A binder to this site on the adenylyltransferase AadA C-terminal domain-containing protein from Paenibacillus faces a chemically mixed surface. Aromatic and methionine side chains lie toward one end, a loop with exposed backbone crosses the middle, and arginines crowd the other end. Covering such a surface means shielding its nonpolar parts from water while finding partners for the polar groups that become buried with them.

The target sequence is: MKWNAYWGKQAASVLKHYPGEDERTVEYTVLSLAKIVYGMDCLHMATRAAAGQYALSVLPPRWHKLIREALRINRIRSSTSYYESEQARTEEMRQFIRYVIDYCEIKRIEEEQPSVTELADGT

The starting design is an 85-residue minibinder with two helices: PSKELKIVKKAIEINVETQIVVFDGIDAVLDKYSEAIDKAEGKDGELFDELLSQKDKLYKDAAKLSKKFGKEYKKLKKMEKELEQ

All structures here are computed, not measured, and each effect on binding is a judgement based on how the predicted interface was rated. Every variant is made from the current lead and compared with it.

The variant V16->L/D27->E is predicted to be neutral. Both mutations lie in binder helix 1. Leucine keeps the valine's contact with target W3 and also reaches target M1. Glutamate reproduces the aspartate's salt bridges to target K35 and R48 and its hydrogen bond to the R48 backbone. Elsewhere, binder D56 gains a salt bridge to target R75, while binder D24 loses its own to K35. The longer side chains appear tolerated, and the starting design remains the current lead.

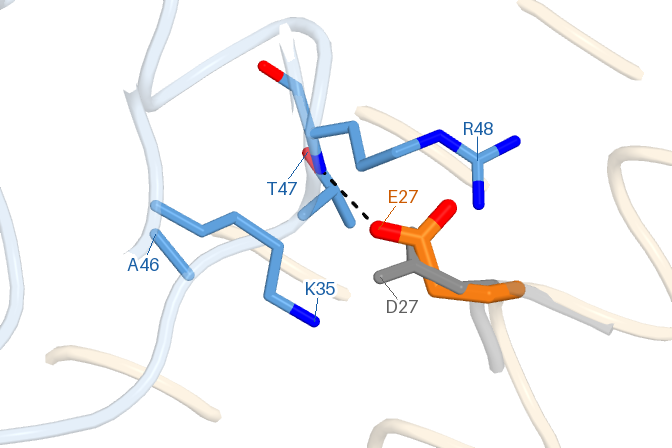
D27->E is shown with the old side chain in gray, the new one in orange, and target K35, A46, T47 and R48 in blue. Dashes in these pictures mark polar contacts in a single prediction; the text goes by what most predictions agree on, which may be fewer bonds.

The mutation E35->D is predicted to be beneficial. In helix 1, the glutamate has no lasting contact with the target, whereas the shorter aspartate grazes target R24. Binder D56 also forms a salt bridge with target R75. An acid suits this arginine-rich region, but the charge is unchanged, so the gain may reflect a small shift in how the binder sits. This variant becomes the current lead.

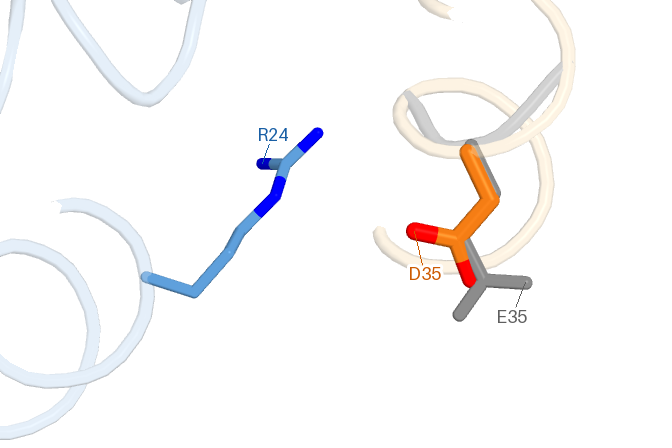
E35->D is shown beside target R24.

With A28->D/K55->A, computed binding goes down. Position 28 in helix 1 makes no stable contact as either residue. In helix 2, binder K55 hydrogen bonds to the backbone of target N74, which an alanine side chain cannot do. That loss is the likelier cause, although the mutations are not tested separately. Neither is kept.

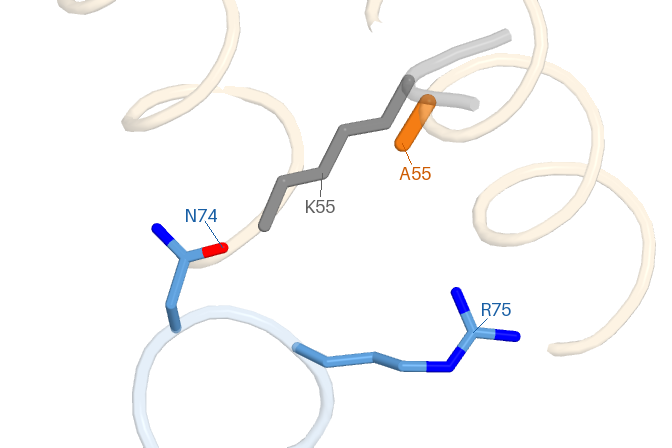
K55->A is shown with target N74 and R75.

The variant A62->R/Y73->F is predicted to bind far worse and is discarded. In helix 2 of the current lead, A62 brushes target T47, and Y73 rests against target W3 and L43. The variant cannot be placed reliably on the target, so its contacts are unknown. A long, charged arginine may not fit where alanine sits, but removing the tyrosine hydroxyl could also matter.

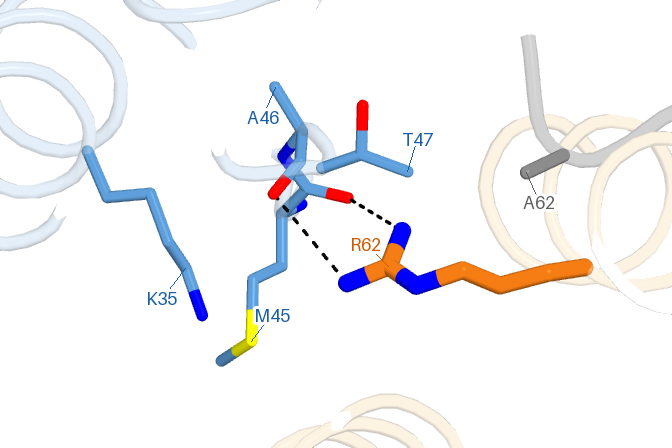
A62->R is shown with target K35, M45, A46 and T47.

On its own, Y73->L is predicted to be strongly deleterious. Leucine still meets target L43 but no longer reaches target W3. Hydrophobic character therefore seems insufficient here, and the longer, flatter tyrosine is probably better shaped to engage the indole ring. The current lead keeps Y73.

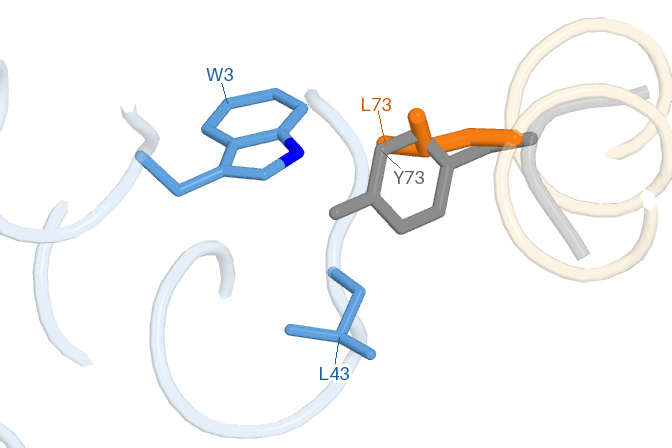
Y73->L is shown with target W3 and L43.

The mutation V16->M leaves computed binding about the same. Valine touches only W3 of the target, while the flexible methionine spreads across M1, K2, W3 and Y6. At the far end of the interface, binder E41 loses its hydrogen bond to target S78, and binder D56 its salt bridge to target R75. These changes may offset one another, and the mutation is not adopted.

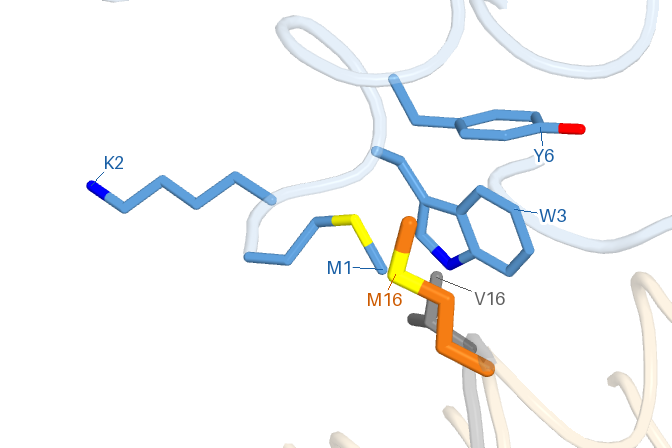
V16->M is shown among target M1, K2, W3 and Y6.

The pair V16->M/E17->K is predicted to be neutral. Methionine lies against target M1, K2 and W3, and the bridge from binder D56 to target R75 again disappears. The neighbouring binder position 17 only skims target M1, whether acidic or basic, which suggests that its charge matters little in this variant. The current lead stands.

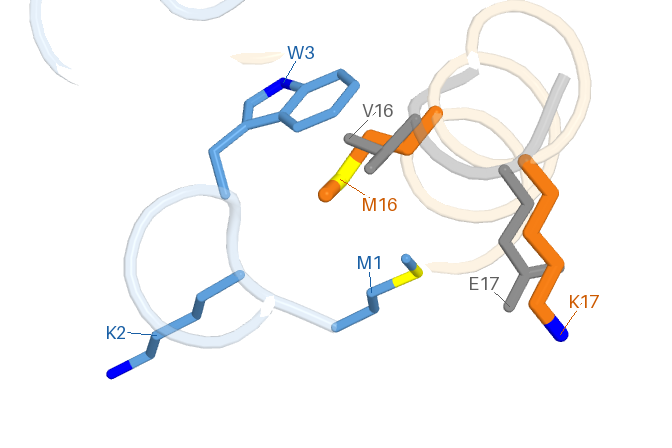
V16->M/E17->K is shown with target M1, K2 and W3.

For I20->S/L52->V, computed binding falls sharply. I20 in helix 1 nestles against target W3 and Y6, whereas the small, polar serine makes only glancing contact with target Y6 and M45. In helix 2, shortening L52 to valine gives up target I76 for a faint touch on R75. Binder Q19 also parts from W3. Nonpolar packing thins at both ends of the site, so either mutation could be responsible, and both are dropped.

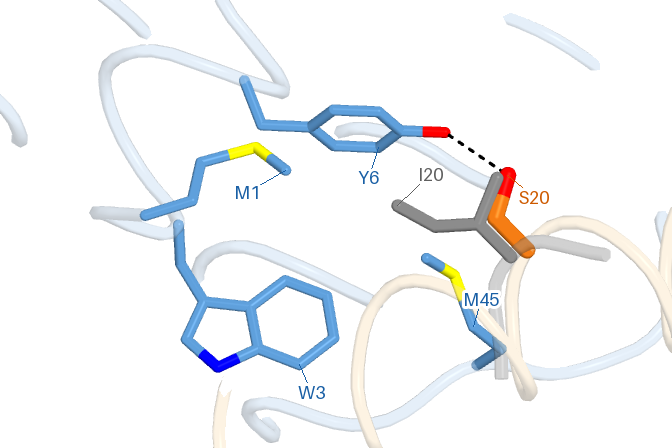
I20->S is shown with target M1, W3, Y6 and M45.

The variant S66->H is predicted to bind much worse. This helix 2 serine hydrogen bonds to target H44 through its side chain and backbone, and also to the backbone of target M45. Histidine keeps the M45 bond, adds one to target Y38 and presses against target Y38, H44 and A46, but the bonds to H44 vanish. Binder Q19 and Y73 also lose target W3. The larger ring probably props the helix away from a close fit, and serine is retained.

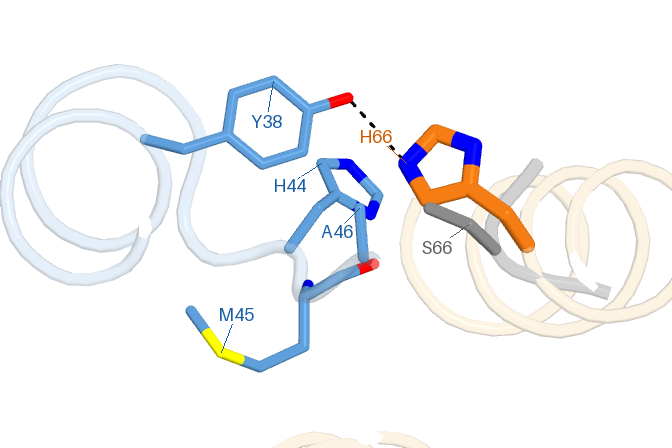
S66->H is shown with target Y38, H44, M45 and A46.

The mutation F23->L is predicted to be deleterious. From helix 1, phenylalanine lies along M45, A46 and T47 of the target's central loop. Leucine covers M45 and A46 but misses T47, and distant polar links to target R75, R77 and S78 are lost as well. The broad ring may help hold the whole binder in register, and it stays.

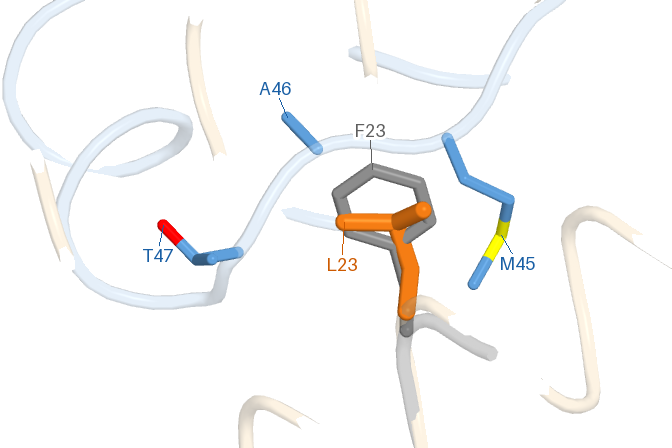
F23->L is shown with target M45, A46 and T47.

With D24->Y, computed binding drops steeply. The helix 1 aspartate forms a salt bridge with target K35, while the uncharged tyrosine finds no lasting partner. Binder D27 also loses its bridge to target R48, and binder I20 its contact with target W3. Lost charge and added bulk may both contribute. The current lead keeps D24.

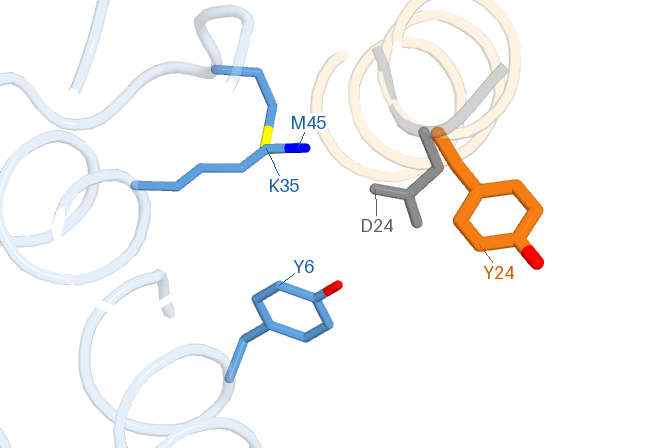
D24->Y is shown with target Y6, K35 and M45.

The variant V16->Q/D35->E is predicted to bind about as well as the current lead, which it does not replace. Glutamine, though polar, sits against target W3 as valine does. Restoring glutamate at binder position 35 removes the light contact with target R24. Given the earlier gain from aspartate, a penalty might be expected, and the contacts do not explain its absence.

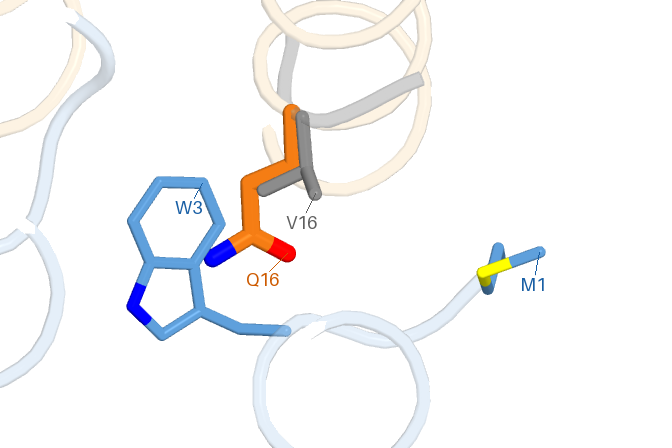
V16->Q is shown with target M1 and W3.

Together, L52->E/Y59->T are predicted to be deleterious. In helix 2, L52 leans on target I76, and Y59 covers target A49 and A50. Neither replacement keeps a stable contact, and polar links to target R24, N74 and S78 also lapse. A carboxylate and a short threonine are plausibly poor covers for these nonpolar patches, though their shares of the loss cannot be separated. The variant is set aside.

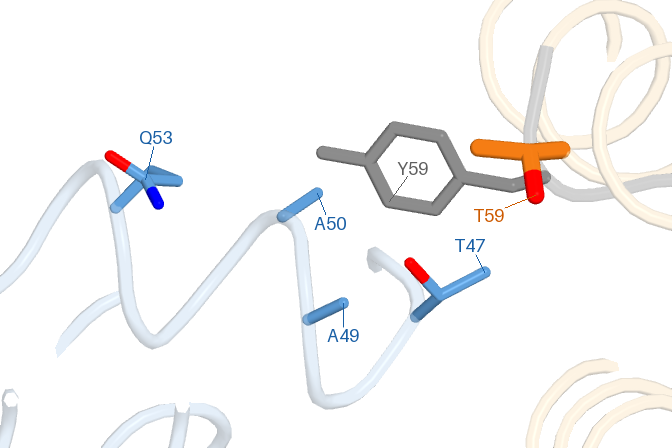
Y59->T is shown with target T47, A49, A50 and Q53.

For E17->R/S34->E, the prediction is far worse binding. Both positions are in helix 1. Arginine loses the glutamate's marginal contact with target M1. Serine lies just within reach of target R24 and N74, and its replacement only brushes N74 and R75, forming no salt bridge. The hydrogen bonds from binder E41 and K55 to the target disappear. Crowding by the longer glutamate is one possible cause, but it is not isolated, and neither mutation is kept.

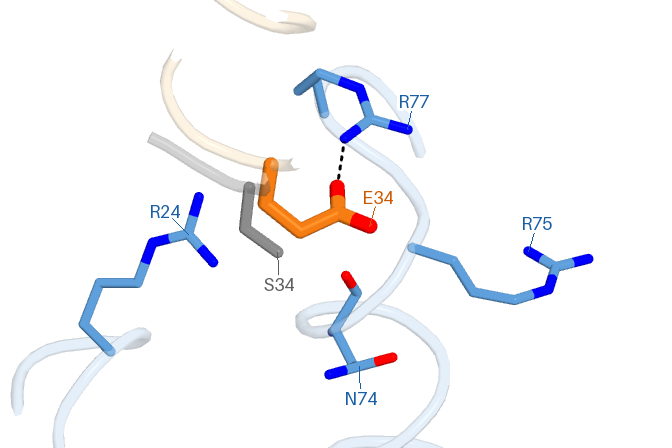
S34->E is shown with target R24, N74, R75 and R77.

The variant K55->E/Y59->H is predicted to bind worse and is not carried forward. Glutamate cannot replace lysine as a hydrogen bond donor to the backbone of target N74, and it merely grazes target R75. Histidine trades the tyrosine's packing on target A49 and A50 for slight contact with T47 and A49. Both changes echo earlier losses at these positions, again without showing which matters more.

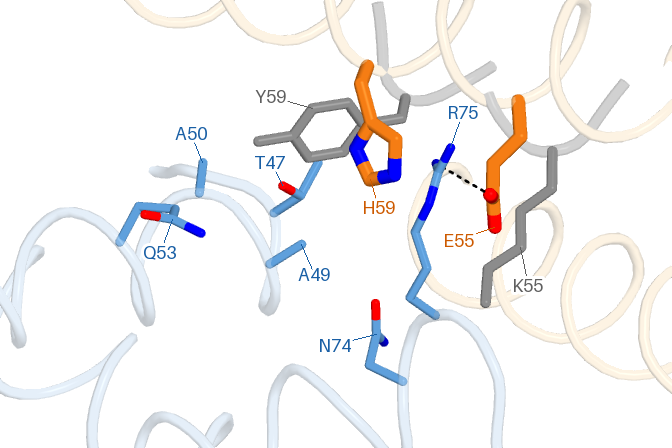
K55->E/Y59->H is shown with target T47, A49, A50, Q53, N74 and R75.

The pair D38->A/Y73->I is predicted to be strongly deleterious. Near the end of helix 1, alanine removes the salt bridges from D38 to target R24 and R77. Isoleucine loses target W3 and only skims L43 and H44. The earlier result for Y73->L suggests that losing the ring could account for much of the drop, leaving the cost of the missing acid uncertain. The current lead is unchanged.

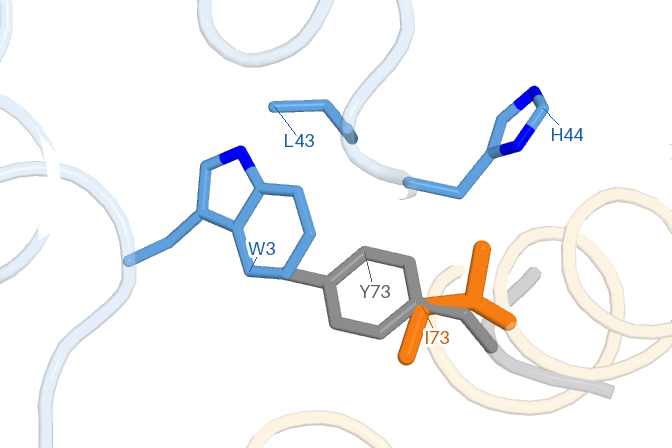
Y73->I is shown with target W3, L43 and H44.

With P1->M/V16->M, computed binding goes up. The binder's first residue has no stable target contact before or after, while M16 extends the valine's contact with target W3 to target M1, K2 and Y6. Binder D35 now bridges to target R24 in place of D38, binder L52 reaches target R75, and binder D27 loses its bridge to target R48. Since V16->M alone is predicted to be neutral with the same local packing, the contacts do not readily explain the gain. Both mutations enter the current lead.

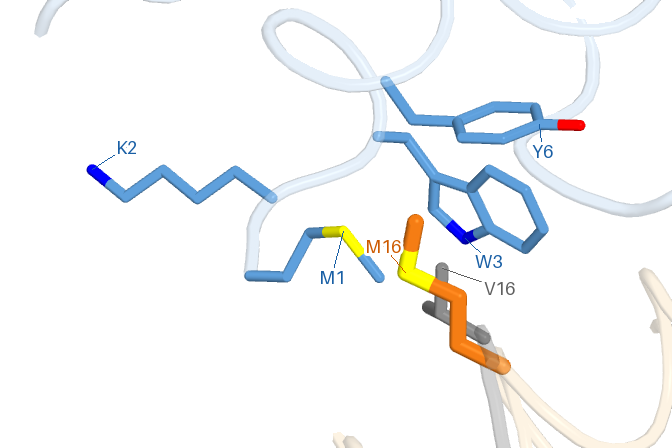
V16->M is shown with target M1, K2, W3 and Y6.

The variant F48->Y/A63->V makes no appreciable difference to computed binding. In helix 2, phenylalanine sits against target I76, which tyrosine touches only lightly. Valine just reaches target A50, where alanine makes no lasting contact. Binder L52 and D56 both let go of target R75. These modest changes in size appear tolerated, but neither is adopted.

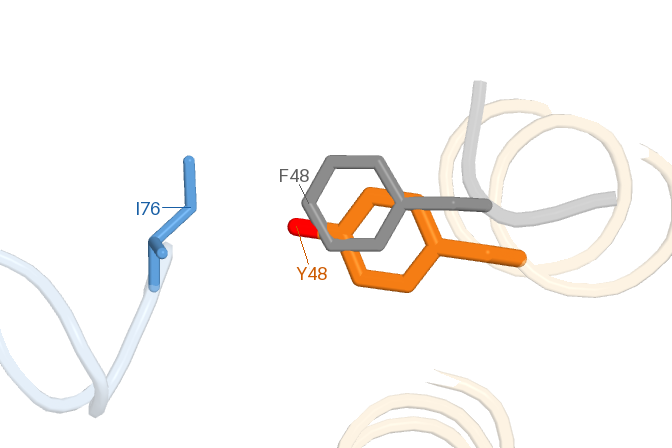
F48->Y is shown beside target I76.

The best design overall carries P1->M/V16->M/E35->D and is predicted to bind better than the starting design, with a confidently modelled interface. Its sequence is: MSKELKIVKKAIEINMETQIVVFDGIDAVLDKYSDAIDKAEGKDGELFDELLSQKDKLYKDAAKLSKKFGKEYKKLKKMEKELEQ

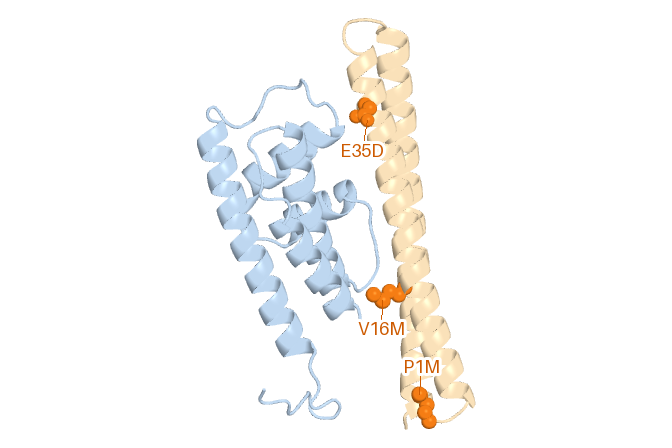
The final complex is shown with the target in pale blue, the binder in pale orange, and the side chains that differ from the start as orange spheres.

The predictions favor a binder that surrounds target W3 with well-fitted side chains. Tyrosine at binder position 73 is strongly preferred to leucine, and I20 appears useful, although it is changed only in a pair. Position 16 is permissive, accepting valine, leucine, glutamine or methionine. Along the target's central loop, the predictions favor the broad ring of binder F23 and a small hydrogen-bonding serine at position 66. Binder Q19 and D27 also bond to this stretch of target backbone, though neither interaction is tested by removal.

Opposite the target's basic residues, the predictions favor compact acids, most clearly binder D24 facing target K35. D35 and D38 face the patch formed by target R24 and R77, with less clear-cut support. Paired mutations also argue for keeping a small residue at binder position 34, a nonpolar L52, a hydrogen bond donor at 55 and a large aromatic at 59. The changes to avoid are trading the rings at 23 and 73 for aliphatic groups, replacing the acid at 24 with a bulky neutral residue, and enlarging the serine at 66, where added contacts come with much weaker computed binding.